Client: Here is the target, large ribosomal subunit protein eL31 from Euryarchaeota: MVEEENIYIIPLRKTVLKIPKWERSKAAMKEIRRFIARHNHTEEDKVFLSRSINQKIWEKGAERPPSAIRVRTIRSEDGEVDAELVAD

And here is the starting 89-residue minibinder: SEIERERLENNIKNYNFMKEVVEMALKGDKGAKARLDKMNPKTESQQHQKEYLRDVLEDYPDDPEFLELVKEAIQEMVDMNKQRLAQLQ

In silico complex, binder last:
Amino acid sequence: MVEEENIYIIPLRKTVLKIPKWERSKAAMKEIRRFIARHNHTEEDKVFLSRSINQKIWEKGAERPPSAIRVRTIRSEDGEVDAELVAD
Amino acid sequence: SEIERERLENNIKNYNFMKEVVEMALKGDKGAKARLDKMNPKTESQQHQKEYLRDVLEDYPDDPEFLELVKEAIQEMVDMNKQRLAQLQ
């Protein structure tokens, strides 16, 4: 089976600035899933975000997600995508 | 194998092409998108990366901090493919 690995820098700032402060980390998580689905031509329910991504987005609470996040994706031929955080 | 070597070499070529495009954007060269359109992807994954970079150039053309992050990610992909290529011996 051939799996394709990619690294993405996902911009979050513009998306979260439109959102009330206390909802920003939740909105960031939604944008990450949407972004990965879009750029892997797959459905959002086939995108599996690792615990490390969630921990990074929420580490400073609900109001202060990072402005961008670096992730590694592995896409299967059936359209499933696993994503994990890439540490800087 | 020769097939895997060719795949890795082609990946490196395409990622280096993408890095050049981002460097053009960082210099303010407005031809960056036109240069990207010349990229000739040979795999579905490479086509998806071309589309991603096109979106980056459309949405963040004047954001050097973000463009530098994108360039760094591309360089990591170059390095990963070079490392795998070296291991085929």
């Amino acid at each position: 089976m051939v799996e394709e690995e990619n690294i993405y820098i996902i911009p979050l700032r513009k998306t979260v600035l439109k959102i009330p402060k206390w909802e920003r980390s939740k909105a960031a998580m939604k944008e990450i899933r949407r972004f990965i689905a879009r750029h892997n031509h797959t459905e959002e329910d086939k995108v599996f975000l690792s615990r490390s991504i969630n921990q990074k987005i929420w580490e400073k609470g609900a109001e202060r997600p990072p402005s961008a996040i670096r992730v590694r994706t592995i896409r299967s031929e059936d359209g499933e995508v696993d994503a994990e955080l890439v540490a800087d | 194998s020769e097939i895997e070597r060719e795949r890795l070499e082609n990946n490196i070529k395409n990622y280096n092409f993408m890095k050049e495009v981002v460097e053009m954007a960082l210099k303010g060269d407005k031809g960056a998108k036109a240069r990207l359109d010349k990229m000739n992807p040979k795999t579905e994954s490479q086509q998806h990366q071309k589309e991603y970079l096109r979106d980056v150039l459309e949405d963040y053309p004047d954001d050097p901090e973000f463009l530098e992050l994108v360039k760094e990610a591309i360089q990591e992909m170059v390095d990963m493919n070079k490392q795998r290529l070296a291991q085929l011996q």

Where do they meet?

Consultant: Mainly, the binder's third and fourth helices cover the target's strand from Glu4 to Ile9. The site extends to the target's Pro11, helical residues Phe35 to Asn40, loop residue His41, and strand residues Arg70, Arg72 and Arg75. All structures here are modelled, and binding effects are predicted from them rather than measured.

Client: Does Y52R+D55L weaken the interaction?

Consultant: Yes, the prediction is far weaker, with no reliable binding pose. The binder's Tyr52 normally nestles against the target's Tyr8, Phe35 and His39 and hydrogen-bonds to the Ile9 backbone, while its Asp55 pairs with Arg38. Putting a charge in that aromatic patch and removing the salt bridge could both hurt.

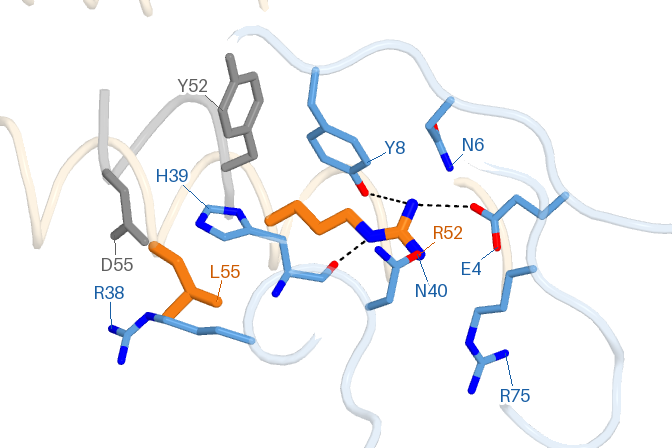
Y52R+D55L near target Tyr8, Arg38 and His39, with old side chains gray, new ones orange and target residues blue. Only one of the repeated predictions is pictured each time, with dashes for its possible hydrogen bonds; the discussion ignores those that don't recur across predictions.

Client: Is binding impaired by Q49I+E51S?

Consultant: Yes, severely, in the prediction. Binder Ile49 touches target Asn6 and Tyr8 but cannot hydrogen-bond to them as glutamine does. The shorter Ser51 also loses glutamate's bond to target His41, so either substitution could be responsible.

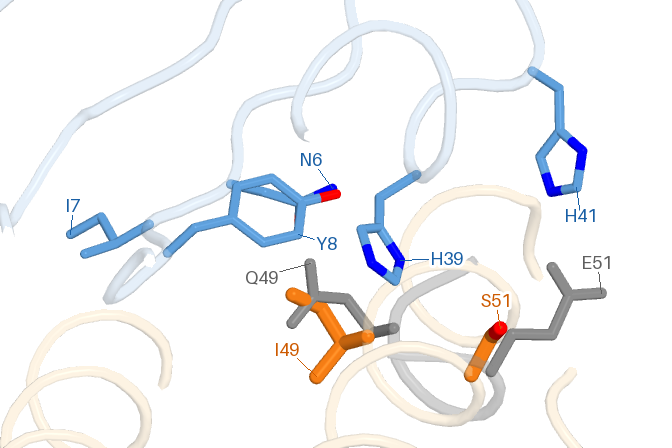
Q49I+E51S beside target Asn6, Tyr8 and His41.

Client: Should S45A+Y60F go into the affinity-maturation round?

Consultant: Yes; it seems to boost predicted binding greatly, and this variant becomes the parent sequence. Binder Ala45 still rests on target Glu4 and now bonds to Asn6 through its backbone, perhaps fitting closer without serine's hydroxyl. Binder Phe60 keeps target Pro11 but lets go of Lys14.

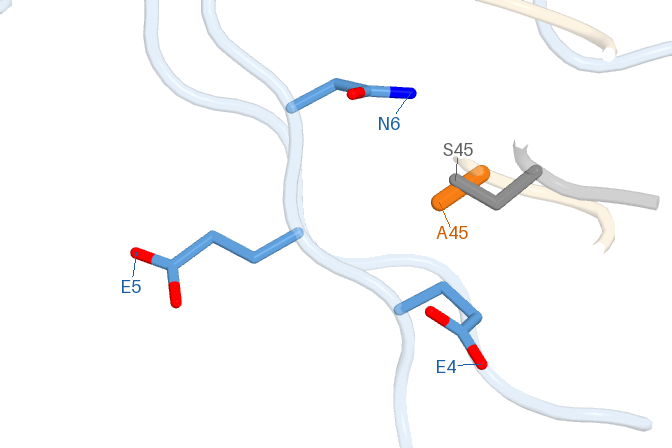
S45A beside target Glu4, Glu5 and Asn6.

Client: Were the binder to carry E44L+H48M, how would it fare against the parent sequence?

Consultant: Likely better, so both are carried forward. Binder Leu44 trades a salt bridge with target Arg75 for packing against Glu4 and Arg75. Binder Met48 keeps target Asn40 and exchanges His41 for Arg75. Even charged residues have hydrocarbon stems, which these nonpolar side chains may cover well.

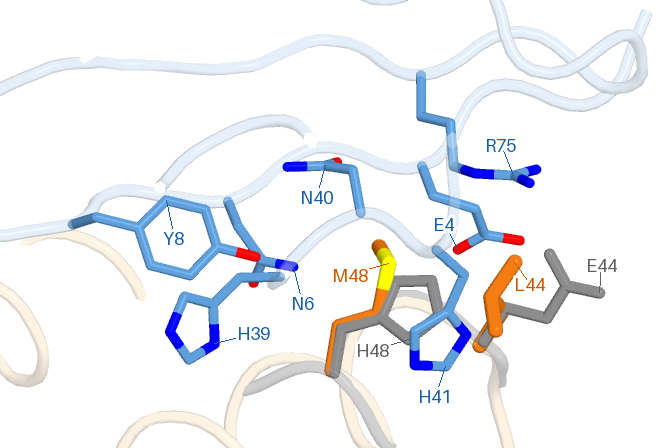
E44L+H48M near target Glu4, Asn40, His41 and Arg75.

Client: Assume Q47T+E51L were introduced. Is binding predicted to drop?

Consultant: Yes, sharply. Binder Gln47 only grazes target His41, and threonine makes no lasting contact. Binder Leu51 leans on target His39 but gives up the His41 hydrogen bond, probably the greater loss.

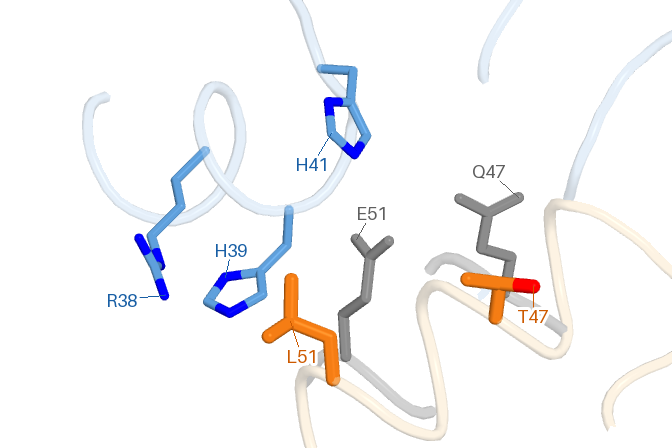
Q47T+E51L near target Arg38, His39 and His41.

Client: Y52F+A73V: keep or toss, binding-wise?

Consultant: Either. Predicted binding is about the same, and the parent sequence stays. Binder Phe52 loses the bond to the target's Ile9 backbone but keeps its aromatic neighbours, suggesting the ring matters more than the hydroxyl. Binder Val73 adds contact with target Ile7 and Arg70, without net benefit.

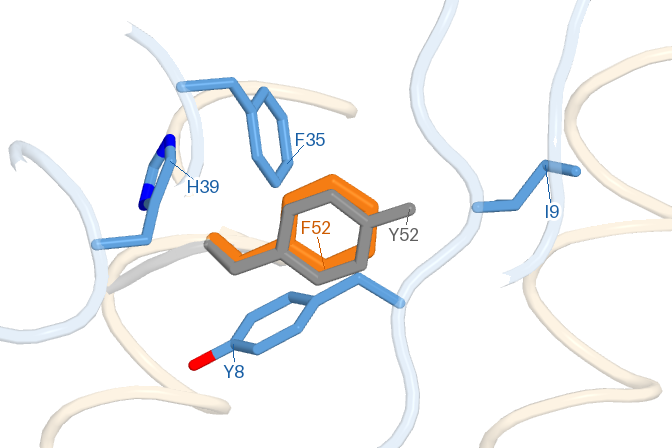
Y52F among target Tyr8, Ile9, Phe35 and His39.

Client: Does L44F+Y52T weaken the interaction?

Consultant: Yes, drastically in the model, which settles on no dependable pose. Threonine at binder position 52 is probably too small to fill the aromatic patch, though the bulkier Phe44 might also sit badly against target Glu4 and Arg75.

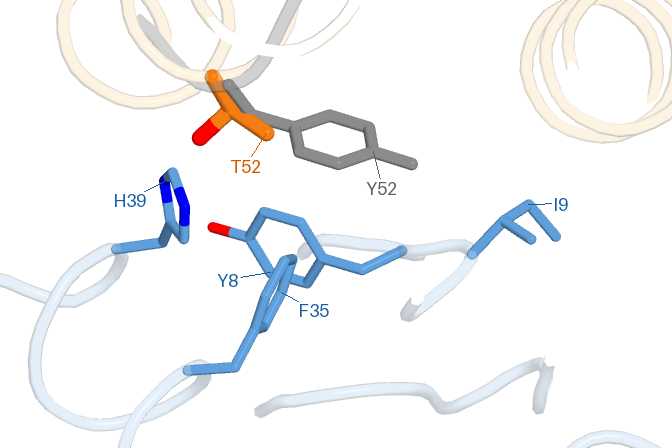
Y52T overlaid on the parent sequence's pose, with target Tyr8, Ile9, Phe35 and His39.

Client: Is binding impaired by F66E?

Consultant: Yes, heavily, by prediction. Binder Phe66 covers target Ile9 and Pro11. Glutamate keeps only Pro11, and the binder's Val70 loses Ile9 too. A charge seems ill suited to this hydrophobic surface.

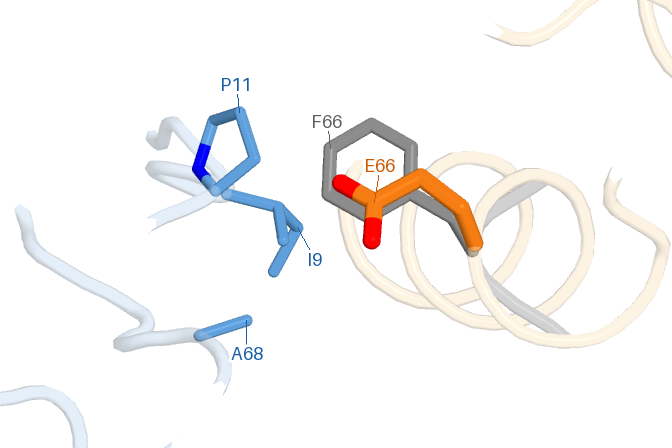
F66E near target Ile9, Pro11 and Ala68.

Client: Should Q49M go into the maturation round?

Consultant: Yes; predicted binding improves, giving a new parent sequence. Binder Met49 gives up glutamine's bond to the target's Ile7 backbone but packs against Tyr8 as well as Asn6. The binder's Met48 also gains target His39 and His41, and its Tyr15 bonds to Asn6. A long, flexible nonpolar chain may let the surrounding interface settle.

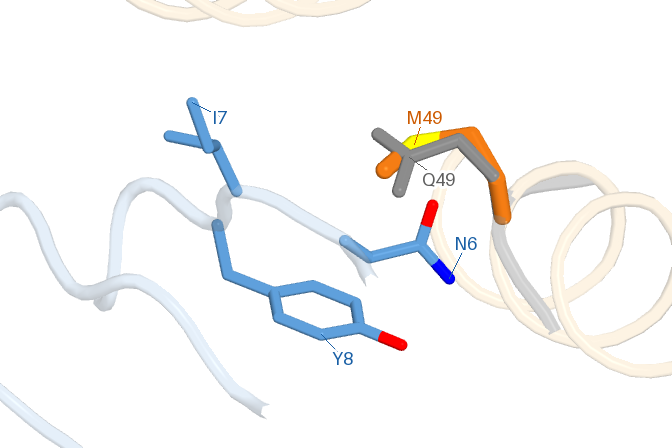
Q49M beside target Asn6, Ile7 and Tyr8.

Client: How would a binder carrying T43I+L44V fare?

Consultant: Likely worse than the parent sequence. Binder position 43 only brushes target Glu4 either way. Val44 keeps Glu4 but no longer reaches target Arg75, so leucine's extra length probably counts.

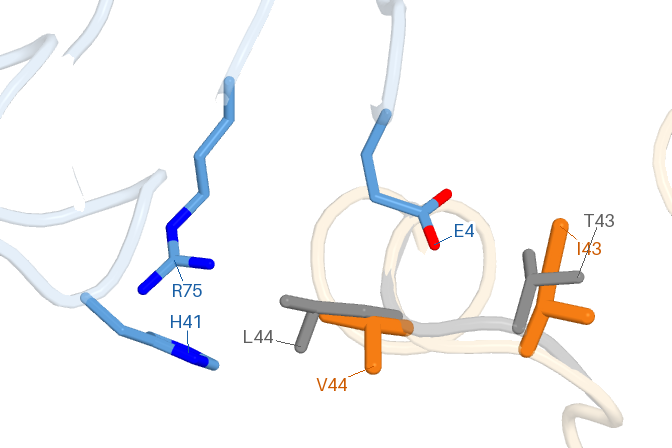
T43I+L44V near target Glu4, His41 and Arg75.

Client: Suppose we introduce F66I+L69A. Is binding predicted to drop?

Consultant: No, it should stay about level, so the parent sequence stands. Binder Ile66 only skims target Ile9 and Pro11, while Ala69 still touches Ile9. Smaller side chains appear tolerable here when they stay nonpolar.

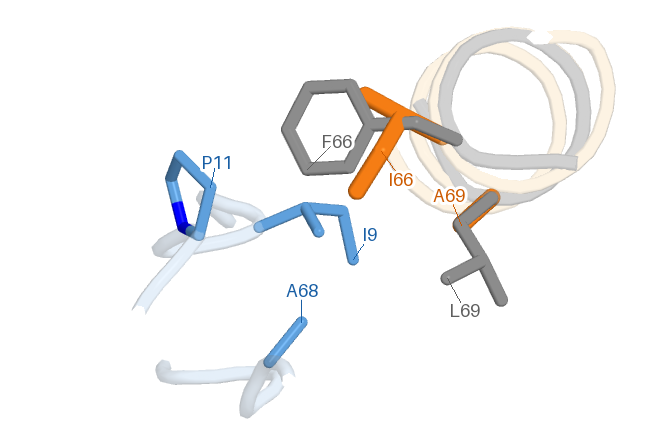
F66I+L69A near target Ile9, Pro11 and Ala68.

Client: Y15N+M49V: keep or toss?

Consultant: Toss; predicted binding is much worse. Binder Asn15 loses tyrosine's bond to target Asn6, and Val49 hardly reaches Asn6 and misses Tyr8. Both are shorter, and either may leave a gap along the strand.

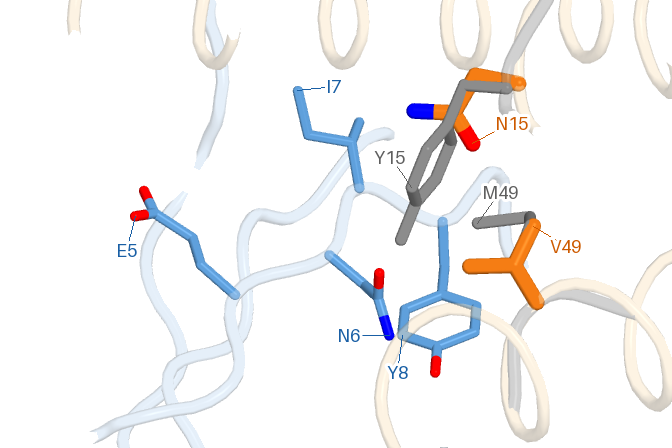
Y15N+M49V along target Glu5 to Tyr8.

Client: Does M49Y+A73T weaken the interaction?

Consultant: No, the modelled interaction is essentially unaffected, and neither is adopted. Binder Tyr49 retains target Asn6 and Tyr8 and bonds to the Ile7 backbone. Binder Thr73 swaps target Ile9 for Tyr8 and bonds to Arg70, while the binder's Glu76 loses its salt bridge to Arg72. Gains and losses may cancel.

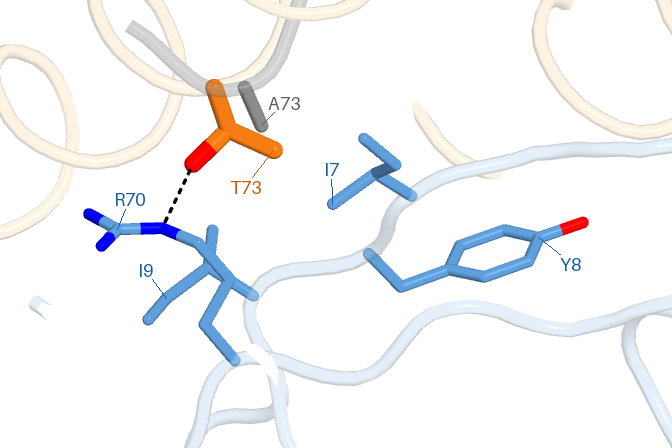
A73T near target Ile7, Tyr8, Ile9 and Arg70.

Client: Is binding impaired by F60Y?

Consultant: No, it's predicted to be preserved, and Phe60 stays. Restoring the binder's tyrosine recovers target Lys14 alongside Pro11 to no clear effect. That suggests S45A supplied most of the gain from S45A+Y60F.

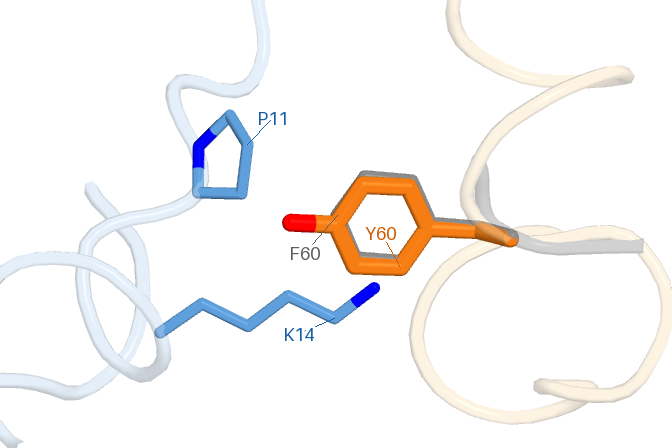
F60Y beside target Pro11 and Lys14.

Client: Should Y15F go into the maturation round?

Consultant: Optional; predicted binding seems unaffected, so the parent sequence keeps Tyr15. Phenylalanine loses the bond to target Asn6, while the binder's Arg7 gains a salt bridge with target Glu4. The hydroxyl looks dispensable.

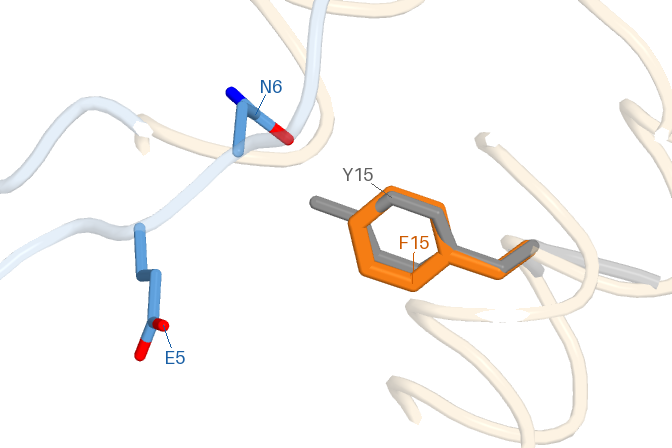
Y15F near target Glu5 and Asn6.

Client: How would the binder fare with M48F+F66R?

Consultant: Likely far worse. Binder Phe48 loses target His39, and Arg66, like glutamate before it, loses Ile9. Elsewhere, packing on target Tyr8 and Arg75 thins. A charge beside Ile9 is a plausible cause, though the rigid ring at 48 may contribute.

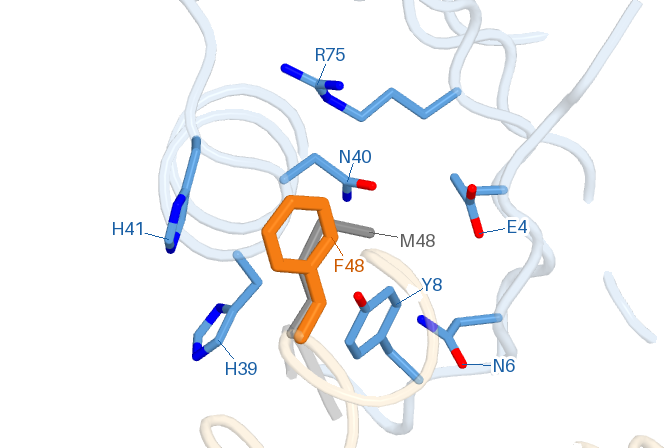
M48F near target His39, Asn40, His41 and Arg75.

Client: With Y15D+D55R, is binding predicted to drop?

Consultant: Yes, steeply, and the binder shifts position. Its Arg55 cannot pair with the like-charged target Arg38 as aspartate does. Its Asp15 leaves target Asn6 for Arg70, which loses the binder's Glu76. Either new charge could drive the shift.

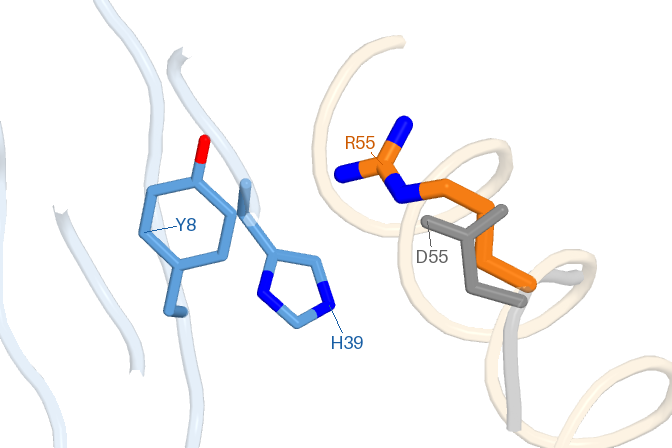
D55R near target Tyr8 and His39, with the parent sequence overlaid on the variant's pose.

Client: E51N+Y52V: keep or toss?

Consultant: Toss; predicted binding worsens greatly, and no trustworthy pose emerges. The variant removes both the binder's glutamate that bonds to target His41 and its ring against Tyr8, Phe35 and His39, so their effects cannot be separated.

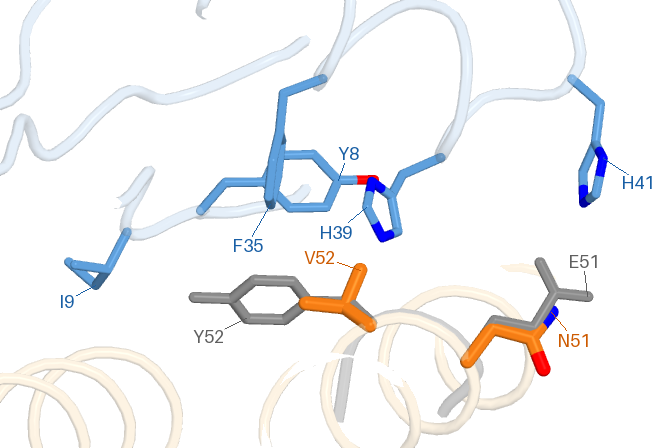
E51N+Y52V near target Tyr8, Phe35, His39 and His41.

Client: Which design comes out best overall?

Consultant: The one carrying E44L+S45A+H48M+Q49M+Y60F, which has a confidently modelled interface and is predicted to bind far better than the start: SEIERERLENNIKNYNFMKEVVEMALKGDKGAKARLDKMNPKTLAQQMMKEYLRDVLEDFPDDPEFLELVKEAIQEMVDMNKQRLAQLQ

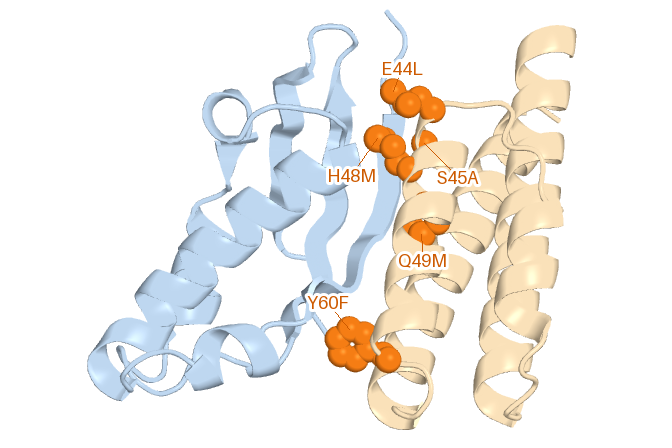
The final complex, with the target pale blue, the binder pale orange and side chains that differ from the start as orange spheres.

Client: So what does this target want from a binder?

Consultant: The predictions favor an aromatic ring at binder position 52, against target Tyr8, Phe35 and His39, flanked by Glu51 for target His41 and Asp55 for target Arg38. Every variant lacking one of these fares far worse, though always with a second substitution.

They also favor nonpolar packing along the binder's third helix: leucine at 44 reaching target Arg75, a small alanine at 45, methionine at 48, and a long side chain such as methionine at 49 over target Asn6 and Tyr8. Binder position 66 should stay hydrophobic beside target Ile9 and Pro11, while either phenylalanine or tyrosine serves at 15 and 60. The binder's Glu76 and Arg84 supply salt bridges to the target's Arg70, Arg72 and Glu5, but no variant substitutes them.

Avoid, on these predictions, charge at 66, losing the ring at 52, losing the acids at 51 and 55, and short, branched side chains at 44 and 49.